# Editing a minibinder against a Scytonemataceae nuclease

The target was a nuclease from Scytonemataceae, or possibly one domain of it: MNRTEVAAKLQEAASGVFMPSESESPFEGVYWQASQGSVTPQEILELTGHPQDASVEIVDLDYLFRNLAAEQEWHDDQQKEDVKKYKKLIDTLKTYLTDIQVYRIGKRNIDVYIIGKTEEGDYQGLSTKVVET

The starting binder: GDEDEDFYAILLYDFERLLRRFGVPEEEAFFYFQIMMRDALRRNPDFGSNPEARRDLREDFLLDFRFLIRKLQRERRRRRQQ

Predicted structure:
């Protein structure tokens, strides 16, 4: 599957889905042609236009969605439907990408990049924003 | 630390006050708080050891709190339309 087809699958799964925090942000498609075998914090900062001394935290995909992709006993029907949307988004990311890592850049106002490798060896995924207290 | 305990004590006070506006009695509000705090602690067992874990505990609780309020707002709107 080529980059355009992967982007369409990711955008379809992310359509109408928001990353909640103190704010709510949609997911945007991201693609970077790889010149190396792995992504480093320095490379991600350069690719995203952040200062080289910006804070970078790496977490795994399941940790990023730990609250969102799990039903709680107090959830109503709408919240249970939202959990299904987050599970579908995770499943779609894992279907089309390998070696997925999440880069959290900054403090309080955090740019989040969900990045994996394509079959062609490039980097692709989604970005969003989080505001933390 | 003590600042974390102060934060959650203030949050409980605001939590109970806000849920009372939705007709949730104090005992039931406290029950929701206990469940949400327990779940946040379970996800973040190392919270006493580093600032990132303490941040994650706080953010997990606040997210569940916002979702509970949204649920209660939907229920209030539904009742008004009946």
């Amino acid at each position: 599957m080529n980059r355009t087809e992967v982007a369409a699958k990711l955008q379809e799964a992310a359509s109408g889905v928001f990353m909640p925090s103190e704010s709510e942000s949609p997911f945007e498609g991201v693609y970077w042609q790889a010149s190396q075998g792995s992504v480093t914090p320095q490379e991600i900062l350069e690719l995203t236009g952040h200062p080289q001394d910006a804070s970078v935290e790496i977490v795994d995909l399941d940790y990023l969605f730990r609250n969102l992709a799990a039903e709680q006993e107090w959830h109503d029907d709408q919240q249970k439907e939202d959990v299904k949307k987050y599970k579908k988004l995770i499943d779609t990311l894992k279907t089309y990408l390998t070696d997925i890592q999440v880069y959290r850049i900054g403090k309080r106002n955090i740019d989040v990049y969900i990045i994996g490798k394509t079959e062609e060896g490039d980097y692709q995924g989604l970005s969003t924003k989080v505001v933390e207290t | 630390g003590d600042e974390d305990e102060d934060f959650y004590a203030i949050l409980l006070y605001d939590f109970e006050r806000l849920l009372r506006r939705f007709g949730v009695p104090e005992e039931e509000a406290f029950f929701y708080f206990q469940i949400m705090m327990r779940d946040a602690l379970r996800r973040n067992p190392d919270f006493g050891s580093n600032p990132e874990a303490r941040r994650d505990l706080r953010e997990d609780f606040l997210l569940d709190f916002r979702f509970l309020i949204r649920k209660l707002q939907r229920e209030r709107r539904r009742r008004r339309q009946q």

None of these binders was made or tested; every structure and binding effect is a prediction.

## p.Asp64Asn

The binder's Asp64, in helix 3, rested against the target's Trp74. Placing p.Asp64Asn in the starting design shifted predicted binding unfavorably.

Asn64 stayed on the ring and added a hydrogen bond to the target's Asn67. Other contacts appeared too, but the binder lost its Asn44 hydrogen bond and Arg55 salt bridge, to the target's Tyr63 and Glu57 respectively. Those losses may have outweighed the gains, and the starting design remained the current lead.

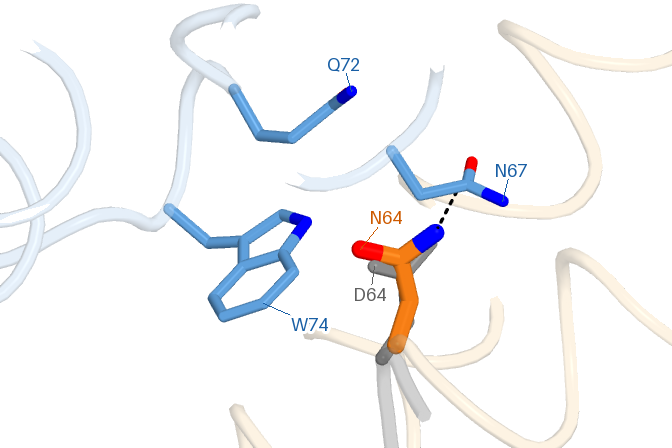
The p.Asp64Asn site, with the old side chain gray, the new one orange, and target residues Asn67, Gln72 and Trp74 blue. Throughout, dashed lines are the polar contacts of just the one model drawn; a bond that most other predictions lack is treated as absent in the text.

## p.Leu63Met

Leu63, also in the binder's helix 3, nestled against the target's Pro20, Asn67 and Leu68. With p.Leu63Met, the binder was predicted to grip far more loosely than the current lead.

The variant could not be placed reliably on the target. Methionine is hydrophobic too, but longer and more flexible, so this patch may need leucine's compact, branched shape.

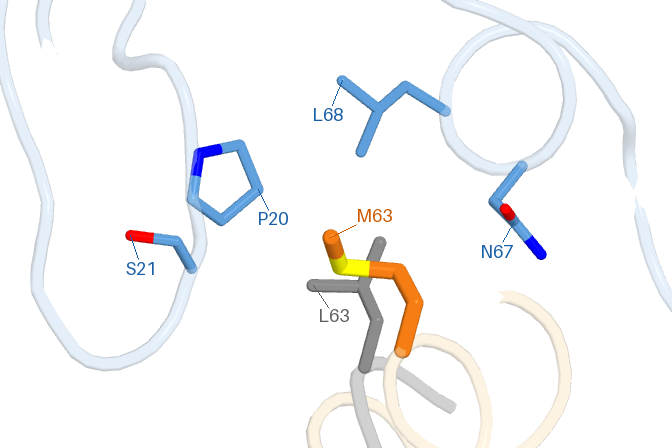
p.Leu63Met beside the target's Pro20, Asn67 and Leu68.

## p.Arg66Thr

The binder's Arg66, in helix 3, only grazed the target's Ser21 and Glu22. For p.Arg66Thr, expected binding was much weaker than the current lead's.

No dependable binding arrangement emerged. Such faint contacts hardly explain the drop, although losing a positive charge near an acidic target loop could have mattered.

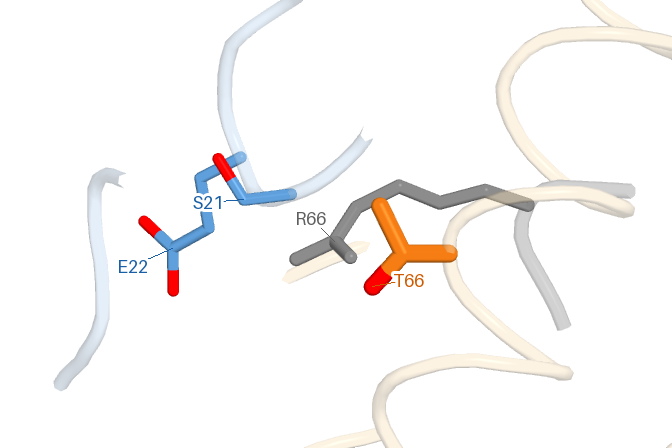
p.Arg66Thr near the target's Ser21 and Glu22.

## p.Arg66Phe

This design put an aromatic ring in place of the same binder arginine, at the edge of the target's Ser21 and Glu22. Computed binding for p.Arg66Phe was far weaker.

Its position on the target was uncertain as well. A small polar residue and a large hydrophobic one had fared alike, suggesting that arginine's charge or reach was what counted.

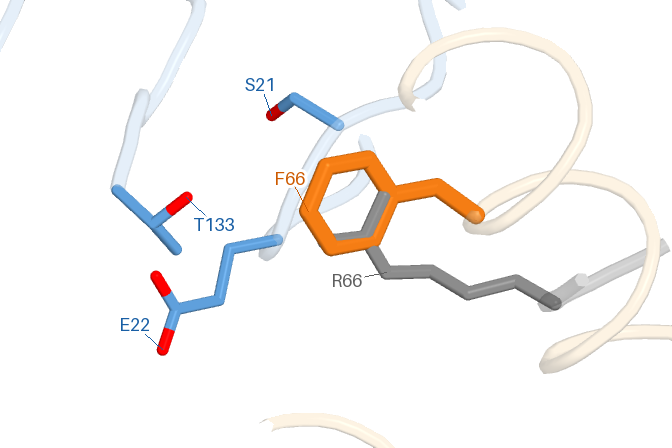
p.Arg66Phe with the target's Ser21, Glu22 and Thr133.

## p.Asp39Ser

In the binder's helix 2, Asp39 brushed the target's Gln72. The predicted verdict on p.Asp39Ser was a severely impaired binder.

The modelled complex was unreliable, and so light a contact offers no clear reason why.

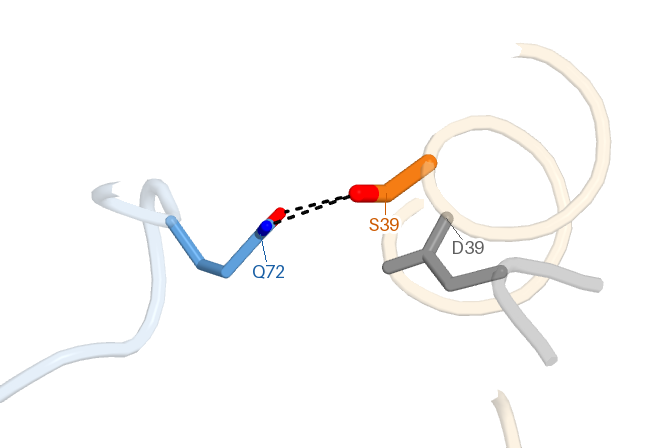
p.Asp39Ser next to the target's Gln72.

## p.Asn44His

Asn44, in the binder's loop between helices 2 and 3, formed a hydrogen bond with the target's Tyr63. The p.Asn44His variant was predicted to perform better than the current lead.

His44 kept that bond and also lay against the target's Tyr63 and Arg66. Elsewhere, the binder's Asp64 gained a hydrogen bond to the target's Asn67, while its Arg58 lost one to the backbone of the target's Thr133. The imidazole ring probably helped by adding a flat packing surface while still bonding like the amide. This design became the current lead, and His44 was carried forward.

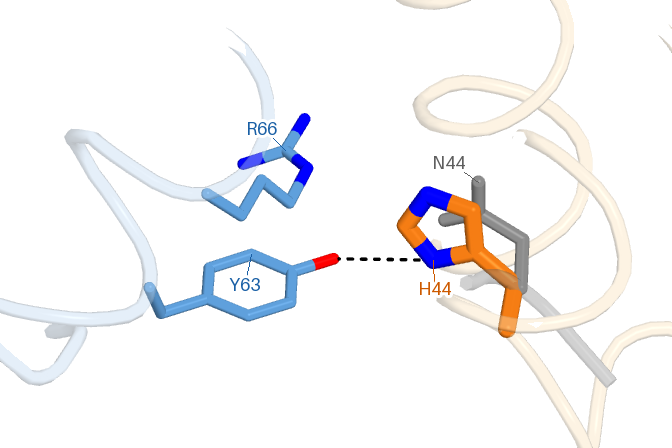
p.Asn44His with the target's Tyr63 and Arg66.

## p.Asp60Tyr

The binder's Asp60, in helix 3, sat against the target's Arg66 and formed a salt bridge with it. Introducing p.Asp60Tyr moved predicted binding sharply for the worse.

No trustworthy complex was found. Tyrosine can stack on arginine, but apparently that could not substitute for a small, negatively charged partner.

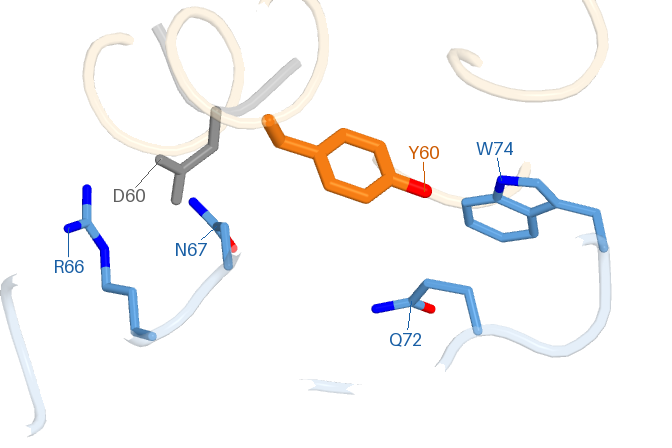
p.Asp60Tyr among the target's Arg66, Asn67, Gln72 and Trp74.

## p.Arg43Asn

Arg43, in the binder's helix 2, lay along the target's Arg66 and Asn67. Once p.Arg43Asn was made, the modelled grip was much looser than the current lead's.

Where this variant would sit was unclear. Arginine packs through its long chain and flat tip, and asparagine was probably too short to cover the same surface.

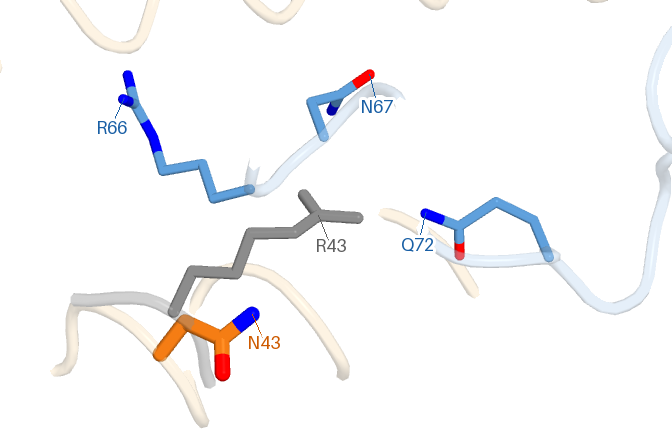
p.Arg43Asn laid onto the earlier design's pose, near the target's Arg66, Asn67 and Gln72.

## p.Asp56Ile

The binder's Asp56, in helix 3, touched the target's Tyr63 and Arg66 and hydrogen-bonded to the tyrosine. It also sat near the like charges of the target's Glu57 and Glu132. For p.Asp56Ile, expected binding fell far below the current lead's.

The variant found no convincing seat. Isoleucine removes the repulsion, but its side chain cannot hydrogen-bond or complement an arginine's charge, which seems to have been the greater cost.

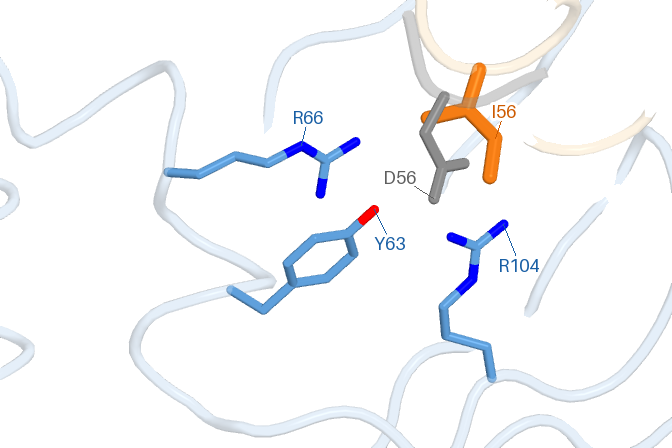
p.Asp56Ile laid onto the earlier design's pose, with the target's Tyr63, Arg66 and Arg104.

## p.Tyr32Arg

Tyr32, in the binder's helix 2, leaned on the target's Trp74. With p.Tyr32Arg, computed binding was much weaker.

The complex could not be modelled with confidence. Arginine often pairs well with tryptophan, but this spot may require a broad, uncharged ring.

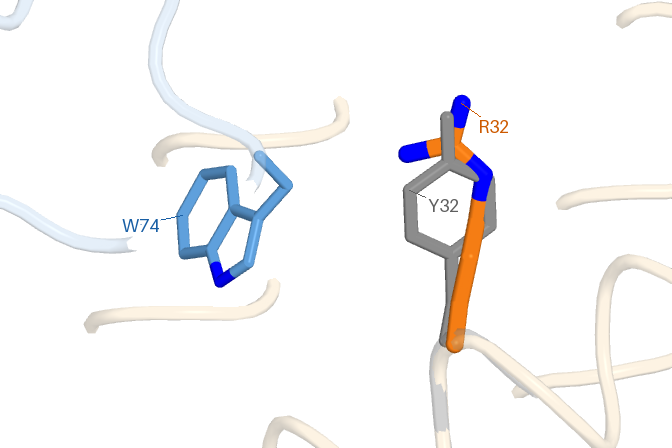
p.Tyr32Arg laid onto the earlier design's pose, beside the target's Trp74.

## p.Arg74Ala

The binder's Arg74, in helix 3, made a salt bridge with the target's Asp76 and rested on its Gln78. The p.Arg74Ala design was predicted to be a greatly impaired binder.

It had no well-defined placement. Alanine suits helices but has neither charge nor reach, so this end of the interface likely lost an anchor.

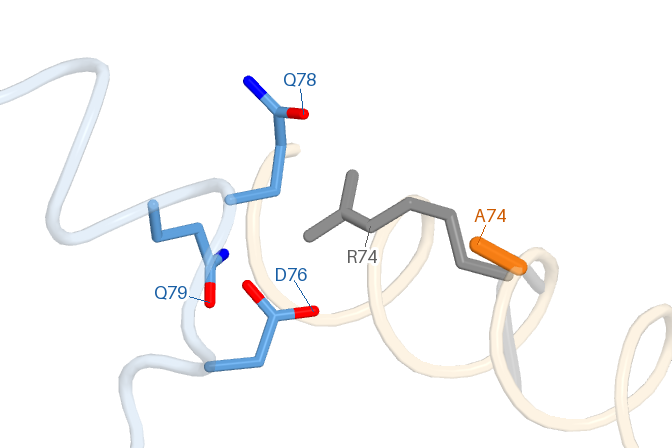
p.Arg74Ala laid onto the earlier design's pose, with the target's Asp76, Gln78 and Gln79.

## p.Leu68Tyr

Leu68, in the binder's helix 3, was another residue touching the target's Trp74. In the predictions, p.Leu68Tyr performed far worse than the current lead.

The binding geometry was left unresolved. Several binder side chains already surrounded that tryptophan, and a bulkier, rigid ring may have crowded them.

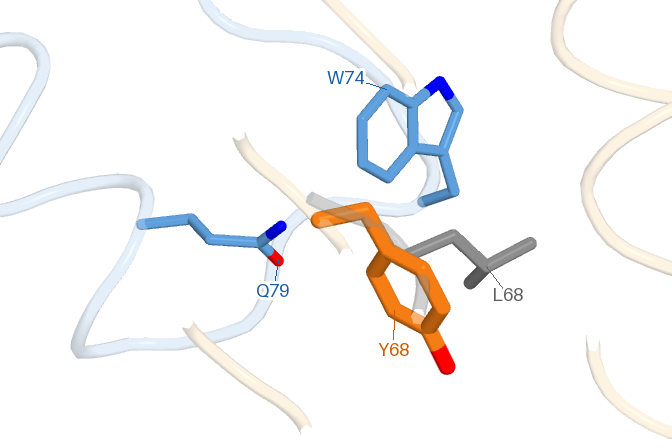
p.Leu68Tyr near the target's Trp74 and Gln79.

## p.Arg38Gln

From helix 2, the binder's Arg38 formed a salt bridge with the target's Glu73. Placed in the current lead, p.Arg38Gln caused a large unfavorable shift in predicted binding.

Gln38 made no lasting contact with the target, and the binder's Arg43 came away from the target's Arg66. The shorter, neutral side chain presumably could not tether helix 2 as the charge pair had.

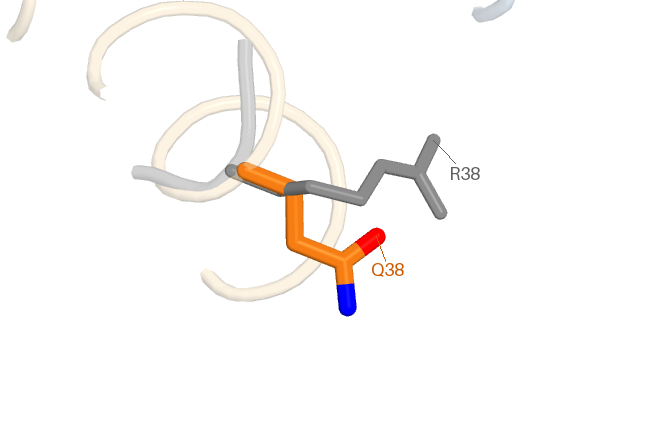
p.Arg38Gln, with the old binder laid onto the new pose and no target residue close enough to draw.

## p.Asp60Leu

This replacement returned to the binder's Asp60, the salt-bridge partner of the target's Arg66. With p.Asp60Leu, the binder was expected to hold on far more loosely.

Again, no credible arrangement emerged. Leucine is much nearer aspartate's size than tyrosine is, so the two results point more to lost charge than to bulk alone.

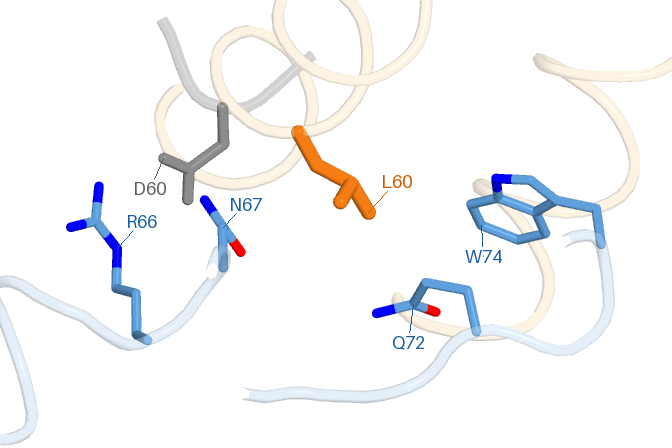
p.Asp60Leu among the target's Arg66, Asn67, Gln72 and Trp74.

## p.Asp39Arg

Here the charge was reversed at the binder's Asp39, which lightly touched the target's Gln72. For p.Asp39Arg, predicted binding was much weaker than the current lead's.

The variant could not be positioned with any certainty. Serine had fared similarly, so the negative charge may matter, perhaps by balancing nearby arginines, though the contacts do not show this.

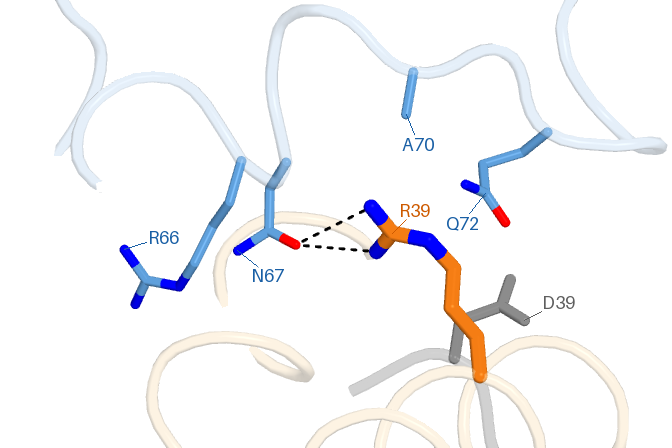
p.Asp39Arg with the target's Arg66, Asn67, Ala70 and Gln72.

## p.Arg58Tyr

In the current lead, the binder's Arg58, in helix 3, made only glancing contact with the target's Thr133. Computed binding for p.Arg58Tyr was far weaker.

The resulting complex was doubtful, and that marginal contact does not account for so large a change.

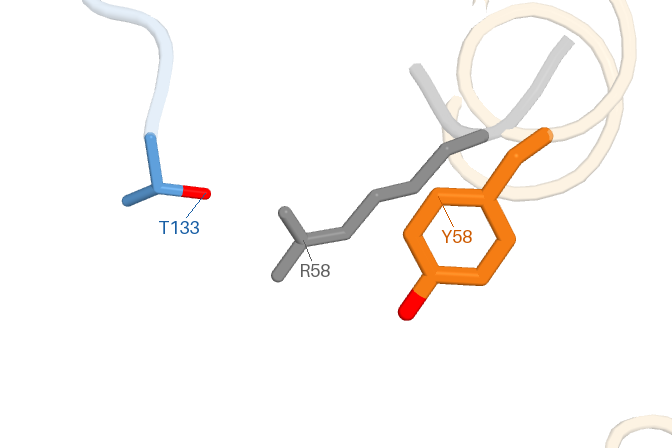
p.Arg58Tyr beside the target's Thr133.

## p.Tyr32His

This design put a smaller ring at the binder's Tyr32, which lay against the target's Trp74. The modelled verdict on p.Tyr32His was a badly impaired binder.

It did not settle into a reliable position. Together with the arginine result, this suggests that a flat group alone is insufficient, and that tyrosine's larger, more hydrophobic ring matters.

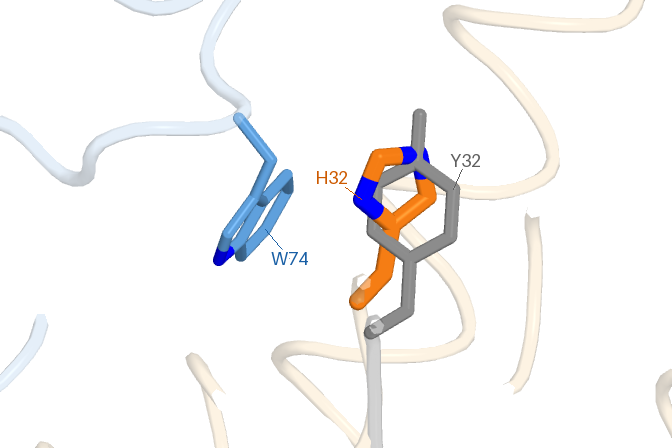
p.Tyr32His laid onto the earlier design's pose, next to the target's Trp74.

## p.Glu52Asp

The binder's Glu52, early in helix 3, scarcely reached the target's Glu57. The p.Glu52Asp variant was predicted to perform about on par with the current lead.

Asp52 sat near the like charge of that glutamate, while the binder's Arg66 gained contact with the target's Glu22. Shortening a peripheral acid probably changed little overall, and the replacement was not kept.

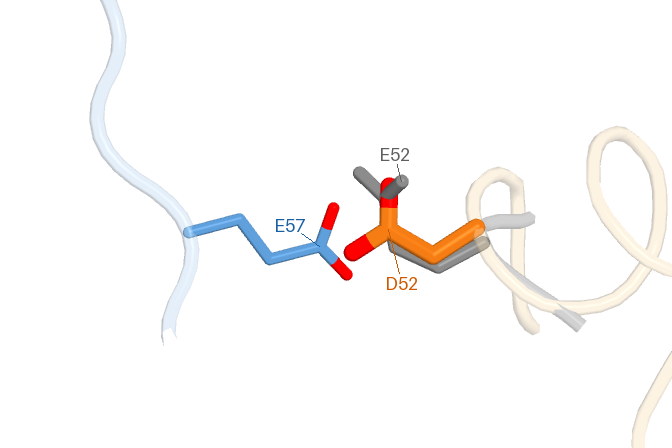
p.Glu52Asp near the target's Glu57.

## p.Glu59Asn

Glu59, in the binder's helix 3, hydrogen-bonded to the backbone of the target's Thr133 and pressed against its Glu132, bringing negative charges together. Adding p.Glu59Asn to the current lead shifted predicted binding favorably.

Asn59 gave up the hydrogen bond but still touched the target's Glu132, now without repulsion. The binder's Asp56 was also no longer close to that glutamate, and its Lys71 gained a hydrogen bond to the backbone of the target's Trp74. Relieving the crowded negative charge was likely worth more than the lost bond, and the replacement was kept.

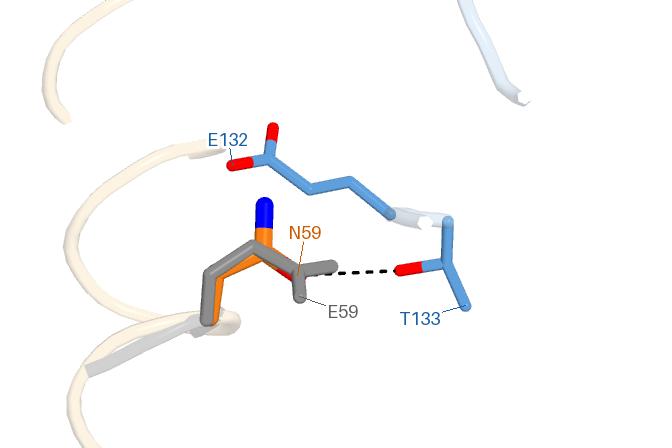
p.Glu59Asn with the target's Glu132 and Thr133.

## The final design

The best design overall combined p.Asn44His and p.Glu59Asn. It was predicted to bind far better than the starting design, with a confidently modelled interface.

Its sequence: GDEDEDFYAILLYDFERLLRRFGVPEEEAFFYFQIMMRDALRRHPDFGSNPEARRDLRNDFLLDFRFLIRKLQRERRRRRQQ

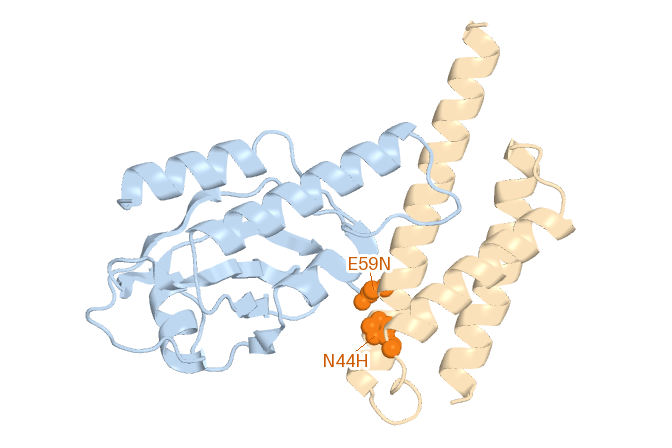
The final complex, with the target pale blue, the binder pale orange, and side chains that differ from the start as orange spheres.

## What this target wants from a binder

The predictions favored a snug, largely hydrophobic surround for the target's Trp74, supplied by the binder's Tyr32, Met36, Phe67 and Leu68, with Asp64 and Lys71 alongside. The binder's Leu63 and Phe67 also covered the target's Pro20. Met36, Phe67 and Lys71 were never replaced, so their roles rest on modelled contacts alone.

Around the target's Tyr63, Arg66 and Asn67, the predictions favored polar residues that also pack: a long arginine at binder position 43, histidine at 44, and aspartates at 56 and 60. They also favored arginines at binder positions 38 and 74, paired with the target's Glu73 and Asp76, and neutral asparagine over glutamate at 59, facing the target's Glu132.

The changes to avoid, by these predictions, were breaking those salt bridges, making the binder's interface aspartates hydrophobic, and reshaping its Tyr32, Leu63 or Leu68. Light contact was no guarantee of freedom either: binder position 52 tolerated a conservative replacement, but every one tried at 39, 58 and 66 sharply weakened predicted binding.